The target was an archaeal DUF2299 domain-containing protein, with the sequence: MNFQFYLEKLHDSEKFKEFKNENKDAYLCSGFFILDKTGKGDKSHLDFYIPSKEKMFSFQLEDGIKLVPVEILGKKVPEKILEDIDFNFEDMEKLINEEMEKENIKNKVQKIMFSLQKLKGKEFLVGTVFITIMGLLKVNIDINIKKITDFEKKSFLDMMNITGKRK

The starting design was a 71-residue helical minibinder: SYMSDLENEQFISFMYLFFKFEQFGADDPETFNEDAKKVIAVAKKFVEDNPDSLFADDIKKFIAQLEREMQ

A model of the two together, with the target as the first chain:
């Protein structure tokens, strides 16, 4: 699936047209995607921030189009993701599989969760790859050059480690 | 690992909020505590509803870690 397909689906919807008419300053700031290898649990969420209201909403596209409010964490204003970004999820999965082969990781992929983010002017995917035998891979992909910039095998607990992040 | 529909839905909700917490990390203790309380609430709900989940023990440890980092 191409990322632009989700944007086109959203922009063609009456729900998004009404949302933008009522929130003209709203912009895309993040996304959340699940590639479920069973094919039944796929998720596609596009998040919009409304600066004038200081609120964030998520459009959930996996079963029609649902609009839900989401929690804003921290005090940082989310960076705007320009909607001209273009990538294909199968190509991102291919990059991950190639890196797994290079690292001699033979476990099967069960599920990939992608977080589309922009931080300090850079747009990237943070991937959490669930593999067989309770394994987990943390991956960062620069979506502008379409290359893996970080790849680590982790336990689930190690991935969630927050020690030392706050002083 | 096999999950029921409820467990899977709640796990996804936790992971979504965790990604936001990681992405927007707070620089000051007050904001960190406010954000941490929101994440803990969702994490505790998962553990309470899914005590036999393969992720339950790790999420419990995460909750404890987060509580130690709060004031």
């Amino acid at each position: 699936m191409n990322f632009q397909f989700y944007l086109e689906k959203l922009h063609d919807s009456e729900k998004f047209k009404e949302f933008k008419n009522e929130n003209k300053d709203a912009y895309l700031c993040s996304g959340f995607f699940i590639l479920d290898k069973t094919g039944k649990g796929d998720k596609s969420h596009l998040d919009f921030y409304i600066p004038s209201k200081e609120k964030m909403f998520s459009f959930q596209l996996e079963d029609g189009i649902k609009l839900v409010p989401v929690e804003i964490l921290g005090k940082k204003v989310p960076e705007k993701i320009l909607e001209d970004i273009d990538f294909n999820f199968e190509d991102m999965e291919k990059l991950i599989n190639e890196e797994m082969e290079k690292e001699n990781i033979k476990n099967k992929v069960q599920k990939i969760m992608f977080s589309l983010q922009k931080l300090k002017g850079k747009e990237f995917l943070v991937g959490t790859v669930f593999i067989t035998i309770m394994g987990l891979l943390k991956v960062n992909i620069d979506i502008n050059i379409k290359k893996i910039t970080d790849f680590e095998k982790k336990s689930f607990l190690d991935m969630m480690n927050i020690t030392g992040k706050r002083k | 690992s096999y999950m029921s529909d409820l467990e899977n839905e709640q796990f996804i909700s936790f992971m979504y909020l965790f990604f936001k917490f990681e992405q927007f990390g707070a620089d000051d203790p007050e904001t960190f505590n406010e954000d941490a309380k929101k994440v803990i609430a969702v994490a505790k709900k998962f553990v309470e509803d899914n005590p036999d989940s393969l992720f339950a023990d790790d999420i419990k440890k995460f909750i404890a870690q987060l509580e130690r980092e709060m004031q």

The site combined a strand surface of the target (including F32, D47, M113 and F130), a loop around L73, and a largely helical stretch from F156 to R166. The binder laid helix 2 across the strands, helix 3 beside the loop and helix 4 against the helical stretch. All structures and effects on binding described here were computed, and none was measured. Each round modified the binder and was compared with the reference, the best design up to that point.

## Round 1: E22I

Binder E22, in helix 2, formed salt bridges with target K138 and K165. Replacing it with isoleucine was predicted to be advantageous, and this design became the reference. I22 packed against K165, while binder F24 reached target L73 and binder D28 engaged target G74 and K75. These new loop contacts may have outweighed the lost charge pairs.

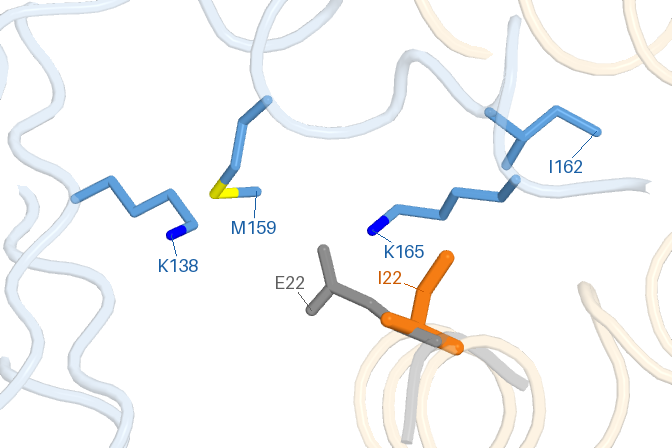
E22I near target K138 and K165, with the old side chain gray, the new one orange and target residues blue. Here and below, any dashes link polar atoms that lie close in one sampled model; the text goes by what most predictions agree on, which may be fewer bonds.

## Round 2: F55W

Binder F55, in helix 4, rested on target F130 and F156. Tryptophan was predicted to be tolerated, leaving the reference unchanged. W55 kept both partners and added M134, suggesting room for a larger ring but little reward for it.

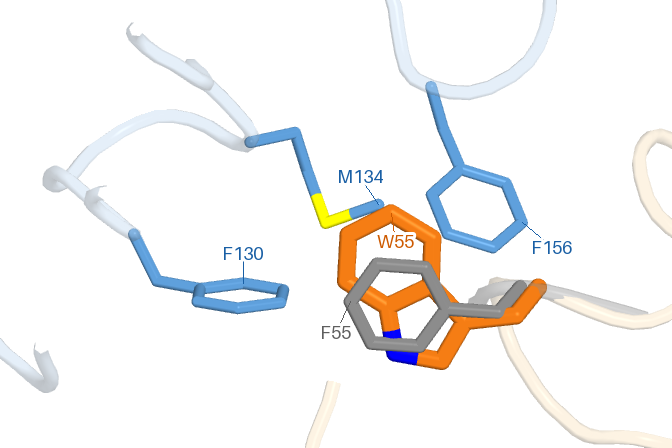
F55W with target F130, M134 and F156.

## Round 3: F11I

F11I altered a helix 2 residue that lay against target M113, F130 and F156. The change was predicted to diminish binding and was discarded. Of those partners, I11 retained only F156, probably because a short, branched side chain could not span the hydrophobic patch as the ring had.

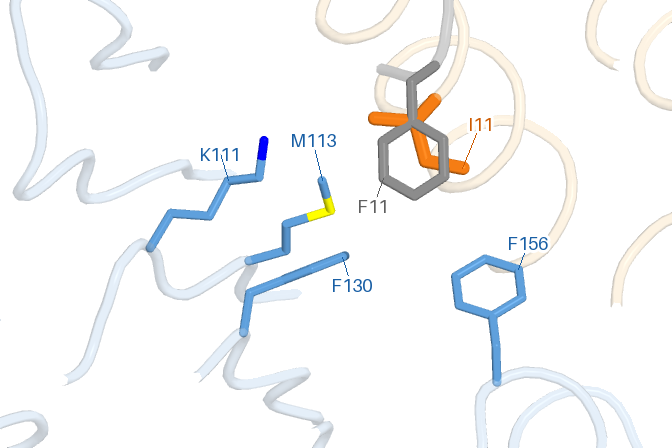
F11I with target M113, F130 and F156.

## Round 4: Y16L+L17K

In helix 2, binder Y16 contacted target F32 and V70 and hydrogen-bonded to D47, whereas binder L17 only grazed target L73. The pair of changes had no clear predicted effect and was not kept. L16 held only target F32, and K17 formed a salt bridge with target E71. The new charge pair may have offset the lost contacts, although neither change was tested alone.

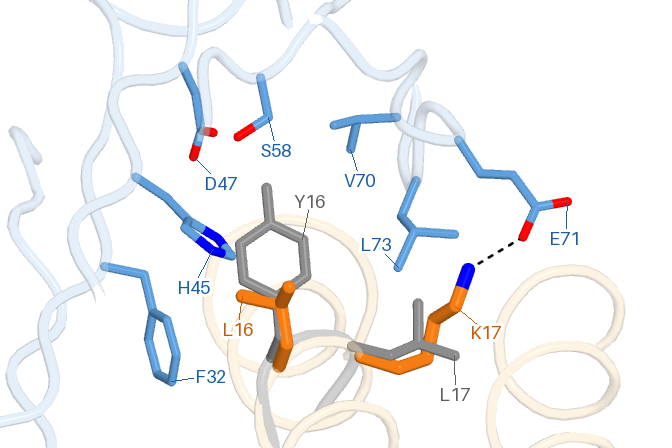
Y16L+L17K near target F32, D47, V70, E71 and L73.

## Round 5: F21L+F24I

Binder F21 and F24, both in helix 2, shared target L73, and F24 also met P78. Exchanging both rings for aliphatic side chains brought a large predicted loss, so the reference stood. L21 contacted target I162 instead, I24 lost P78, and binder D28 released target G74 and K75. A looser hold on the loop was a plausible cause, but it could not be assigned to either change.

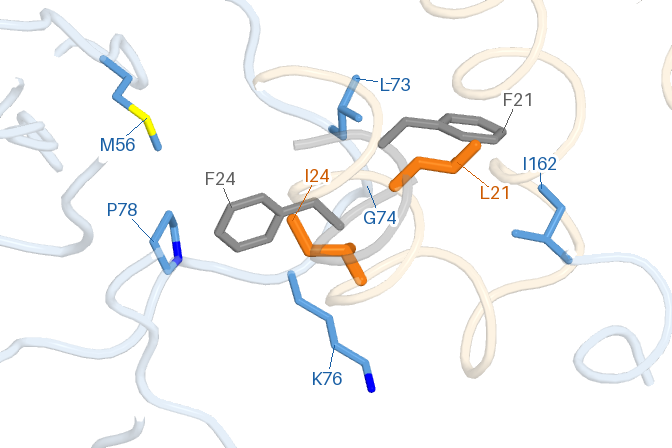
F21L+F24I near target L73, P78 and I162.

## Round 6: Y2R

Binder Y2, in helix 1, made only glancing contact with target Q110. Arginine was predicted to be tolerated but was not adopted. R2 found no stable partner, consistent with a peripheral position in this pose.

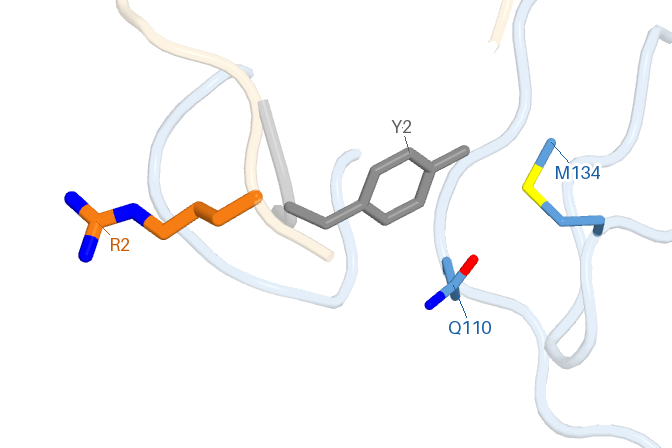
Y2R near target Q110 and M134.

## Round 7: F62L

F62L shortened a helix 4 side chain that sat on target M160. It was predicted to be severely damaging and was rejected. L62 still touched M160 and added L157, but binder F55 lost target F156, binder D58 lost target L157, and binder F32 lost target I162. The ring therefore seemed to help seat its neighbours against the target's helical stretch.

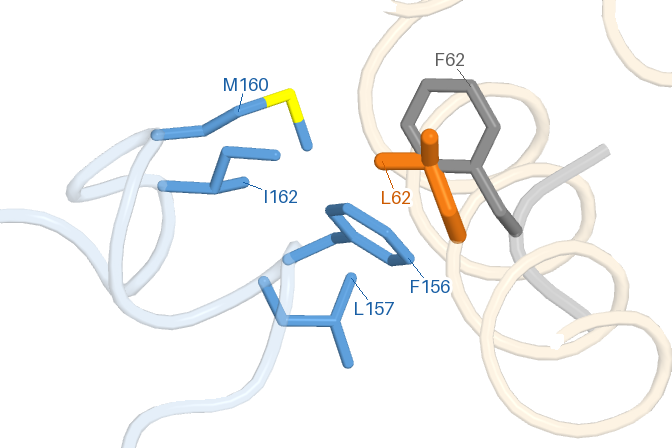
F62L with target F156, L157, M160 and I162.

## Round 8: Y2L

Leucine was next placed at binder position 2, where tyrosine skimmed target Q110. Predicted binding was essentially unchanged, and tyrosine stayed. L2 made no lasting contact, so its aliphatic side chain apparently had nothing to pack against.

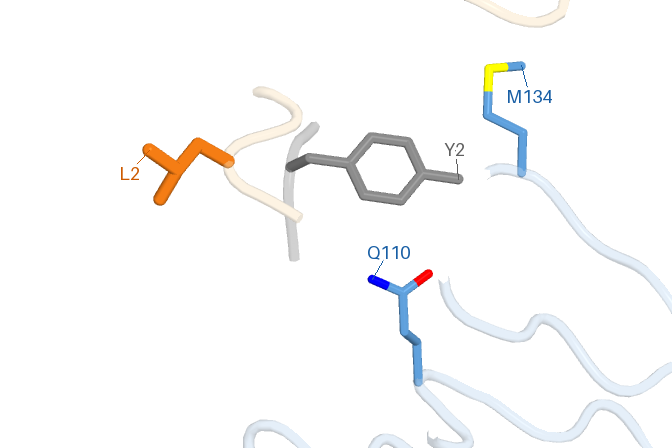
Y2L near target Q110 and M134.

## Round 9: Y2E

Y2E put a negative charge at the same position, again removing the light contact with target Q110. It was predicted to be neutral and was set aside. E2 also lacked a steady partner, suggesting that charge mattered little here in this reference.

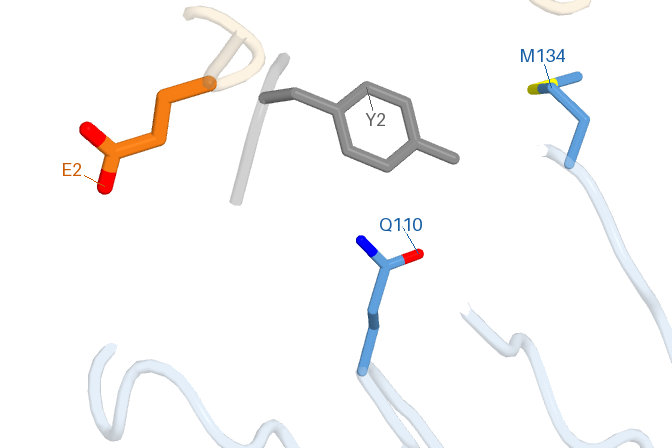
Y2E near target Q110 and M134.

## Round 10: K20R+D28P

Binder K20, in helix 2, hydrogen-bonded to target S30 and formed a salt bridge with D47. Binder D28, in the following loop, touched target G74 and hydrogen-bonded to the K75 backbone. Together the changes were predicted to diminish binding, and both were dropped. R20 turned to target V70, L73 and the E71 backbone, while P28 scarcely reached the target. Losing either set of polar contacts could have been responsible.

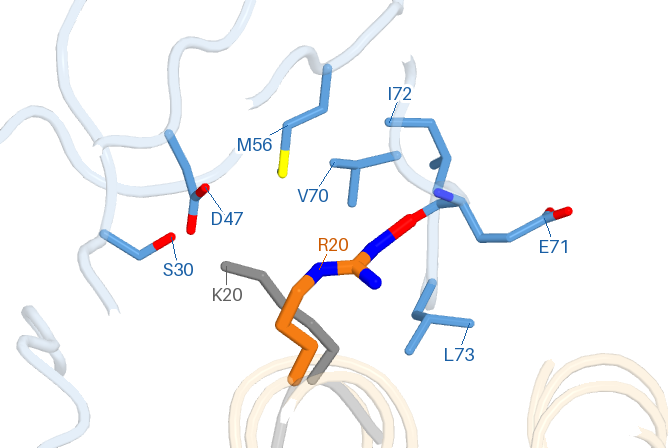
K20R near target S30, D47, V70, E71 and L73.

## Round 11: S1T

Binder S1, at the N-terminus, only brushed target T38. Threonine gave neither a predicted gain nor a loss and was not retained. T1 had no persistent contact, so the added methyl group probably lay outside the interface.

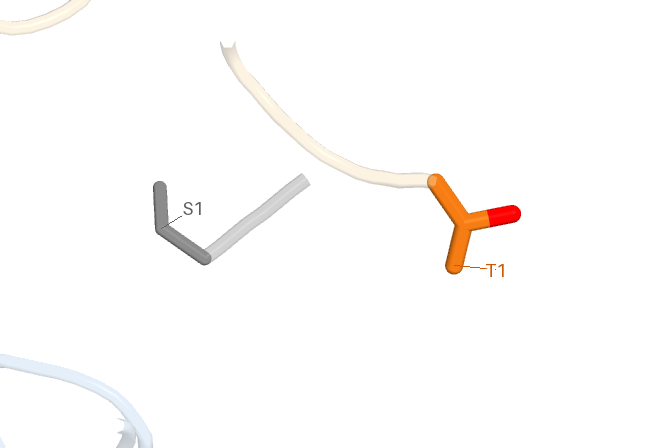
S1T, with the old binder superimposed on the new pose and no target residue near enough to draw.

## Round 12: F24R

F24R introduced a charge where the binder's ring lay on target L73 and P78. A large predicted loss followed, and the reference was kept. R24 barely reached these residues, and binder D28 again let go of target G74 and K75. A flexible, charged side chain was probably a poor match for this nonpolar surface.

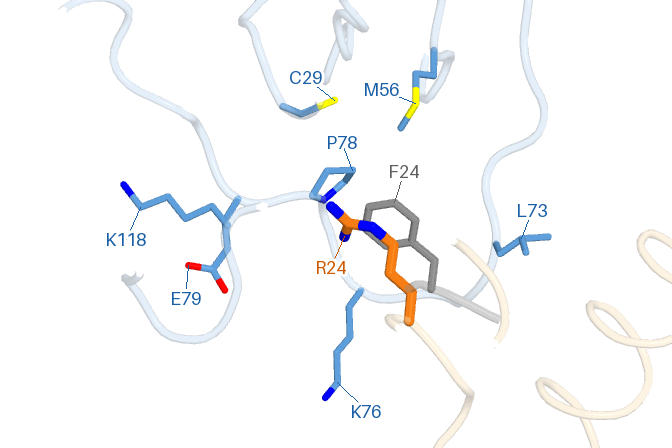
F24R near target M56, L73 and P78.

## Round 13: E69R

Binder E69, in helix 4, packed against target I162, and its backbone hydrogen-bonded to target R166. Reversing the charge was predicted to be tolerated, with no update to the reference. R69 preserved the R166 bond and formed another to the I162 backbone. Such backbone interactions may explain the indifference to charge.

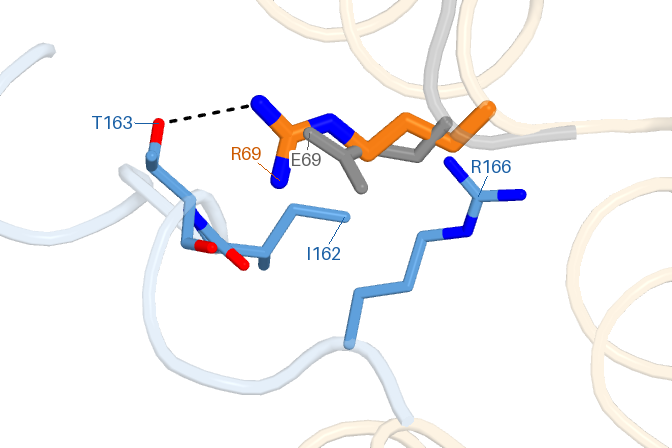
E69R with target I162, T163 and R166.

## Round 14: Y16F+F32R

Binder Y16 contacted target F32, V70 and D47, and the binder's own F32, in helix 3, lay against target I162 and R166. The combination was predicted to diminish binding sharply and was discarded. F16 lost the D47 hydrogen bond, while R32 lost R166 and hardly touched I162. Because that bond had also disappeared in round 4 without a net penalty, an arginine placed near target R166 was the likelier cause, though this was not isolated.

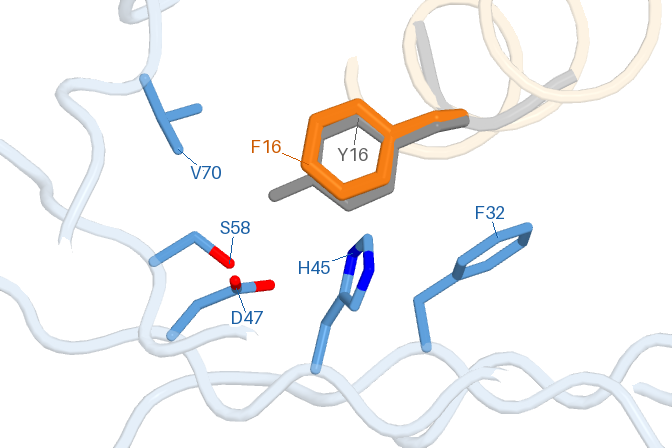
Y16F with target F32, D47 and V70.

## Round 15: I12L

Binder I12, in helix 2, packed against target F32, I34 and K43. Its isomer leucine was predicted to be damaging, so isoleucine remained. L12 kept I34 and K43 but lost target F32, suggesting that branching mattered as well as hydrophobicity.

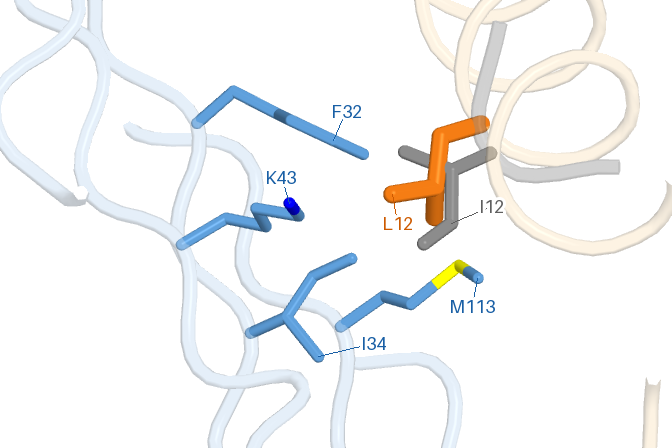
I12L with target F32, I34 and K43.

## Round 16: K20Y

K20Y replaced the binder lysine that paired with target S30 and D47. The predicted loss was large, and the change was rejected. Y20 hydrogen-bonded to both residues but could not form a salt bridge. Since R20 had also lost that bridge, the site appeared to favor a positive charge held where lysine placed it.

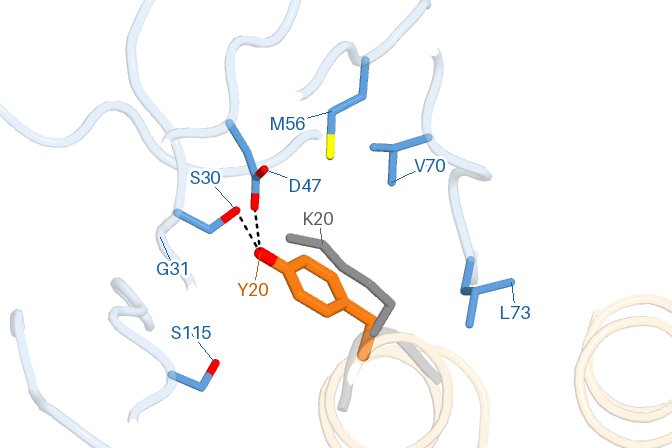
K20Y with target S30 and D47.

## Round 17: F24W

F24W enlarged the binder ring that rested on target L73 and P78. It was predicted to boost binding and joined I22 in the new reference. W24 kept P78 and contacted target M56 in place of L73. The broad indole probably covered this nonpolar patch better than phenylalanine, isoleucine or arginine had.

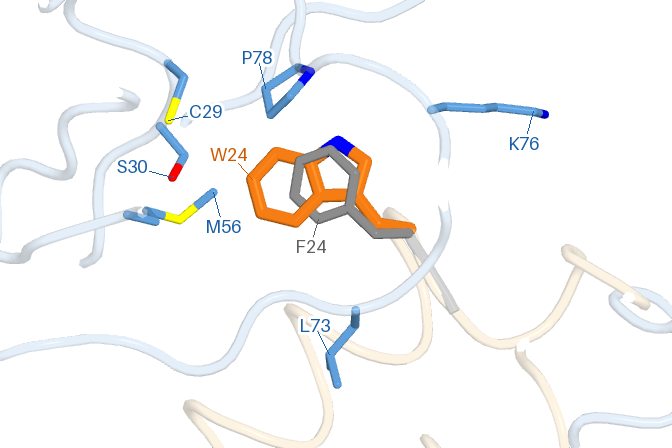
F24W with target M56, L73 and P78.

## Round 18: T31S

Binder T31, in helix 3, packed against target G74 and K75 and hydrogen-bonded to the G74 backbone. Serine was predicted to be tolerated but was not carried forward. S31 kept the packing without the hydrogen bond, which thus seemed dispensable.

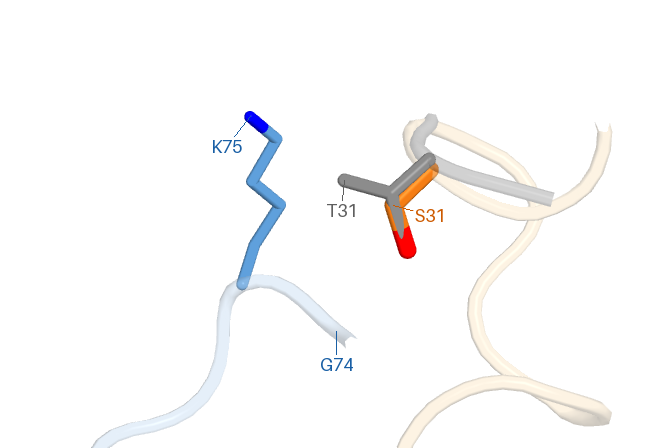
T31S with target G74 and K75.

## Round 19: I22E+K38Y

Binder I22 lay against target K165. Binder K38, in helix 3, formed a salt bridge with target E71 and hydrogen-bonded to the I72 backbone. The two changes together yielded a predicted gain and were adopted. The restored E22 regained its salt bridge with target K138 while still contacting K165, and Y38 packed against E71. Binder Y2 also settled on target M134, hydrogen-bonding to the I131 and G135 backbones. Neither change could be credited alone, but the reversal of round 1 suggested that the preference at position 22 depended on context.

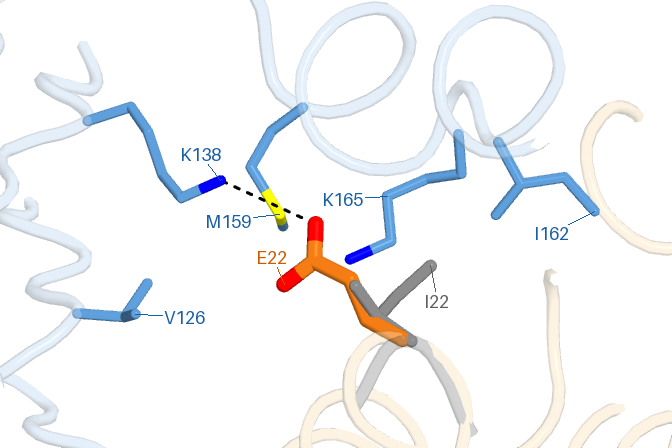
I22E with target K138 and K165.

## The resulting design

The best design overall was that of round 19, which differed from the start only by F24W+K38Y. It was predicted to bind far better than the start, with a confidently modelled interface.

Its sequence was: SYMSDLENEQFISFMYLFFKFEQWGADDPETFNEDAKYVIAVAKKFVEDNPDSLFADDIKKFIAQLEREMQ

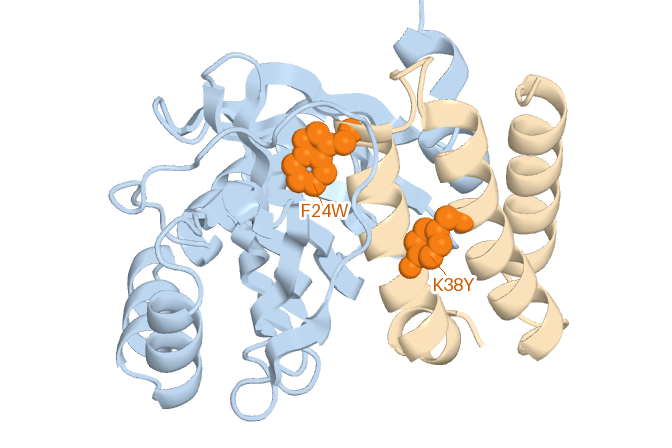
The final complex, with the target pale blue, the binder pale orange and the side chains that differ from the start as orange spheres.

## What the target favored

The predictions favored a broad hydrophobic interface carried by binder helices 2 and 4. They preferred phenylalanine at position 11 against target M113, F130 and F156, isoleucine at 12 against target F32, tryptophan at 24 against target M56 and P78, and phenylalanine at 62 against target M160. Among polar contacts, the clearest preference was for lysine at 20, paired with target D47. Binder F21, D28 and F32 looked worth preserving and Y38 worth including, although all were tested only in pairs.

Binder positions 1, 31, 55 and 69 accepted the substitutions tried, and position 22 accommodated glutamate or isoleucine. Position 2 was also permissive, but was varied only before its tyrosine engaged the target more fully. The changes to avoid, by these predictions, were shrinking the rings at 11 and 62, altering the branching at 12, placing arginine at 24, and giving up the salt bridge at 20.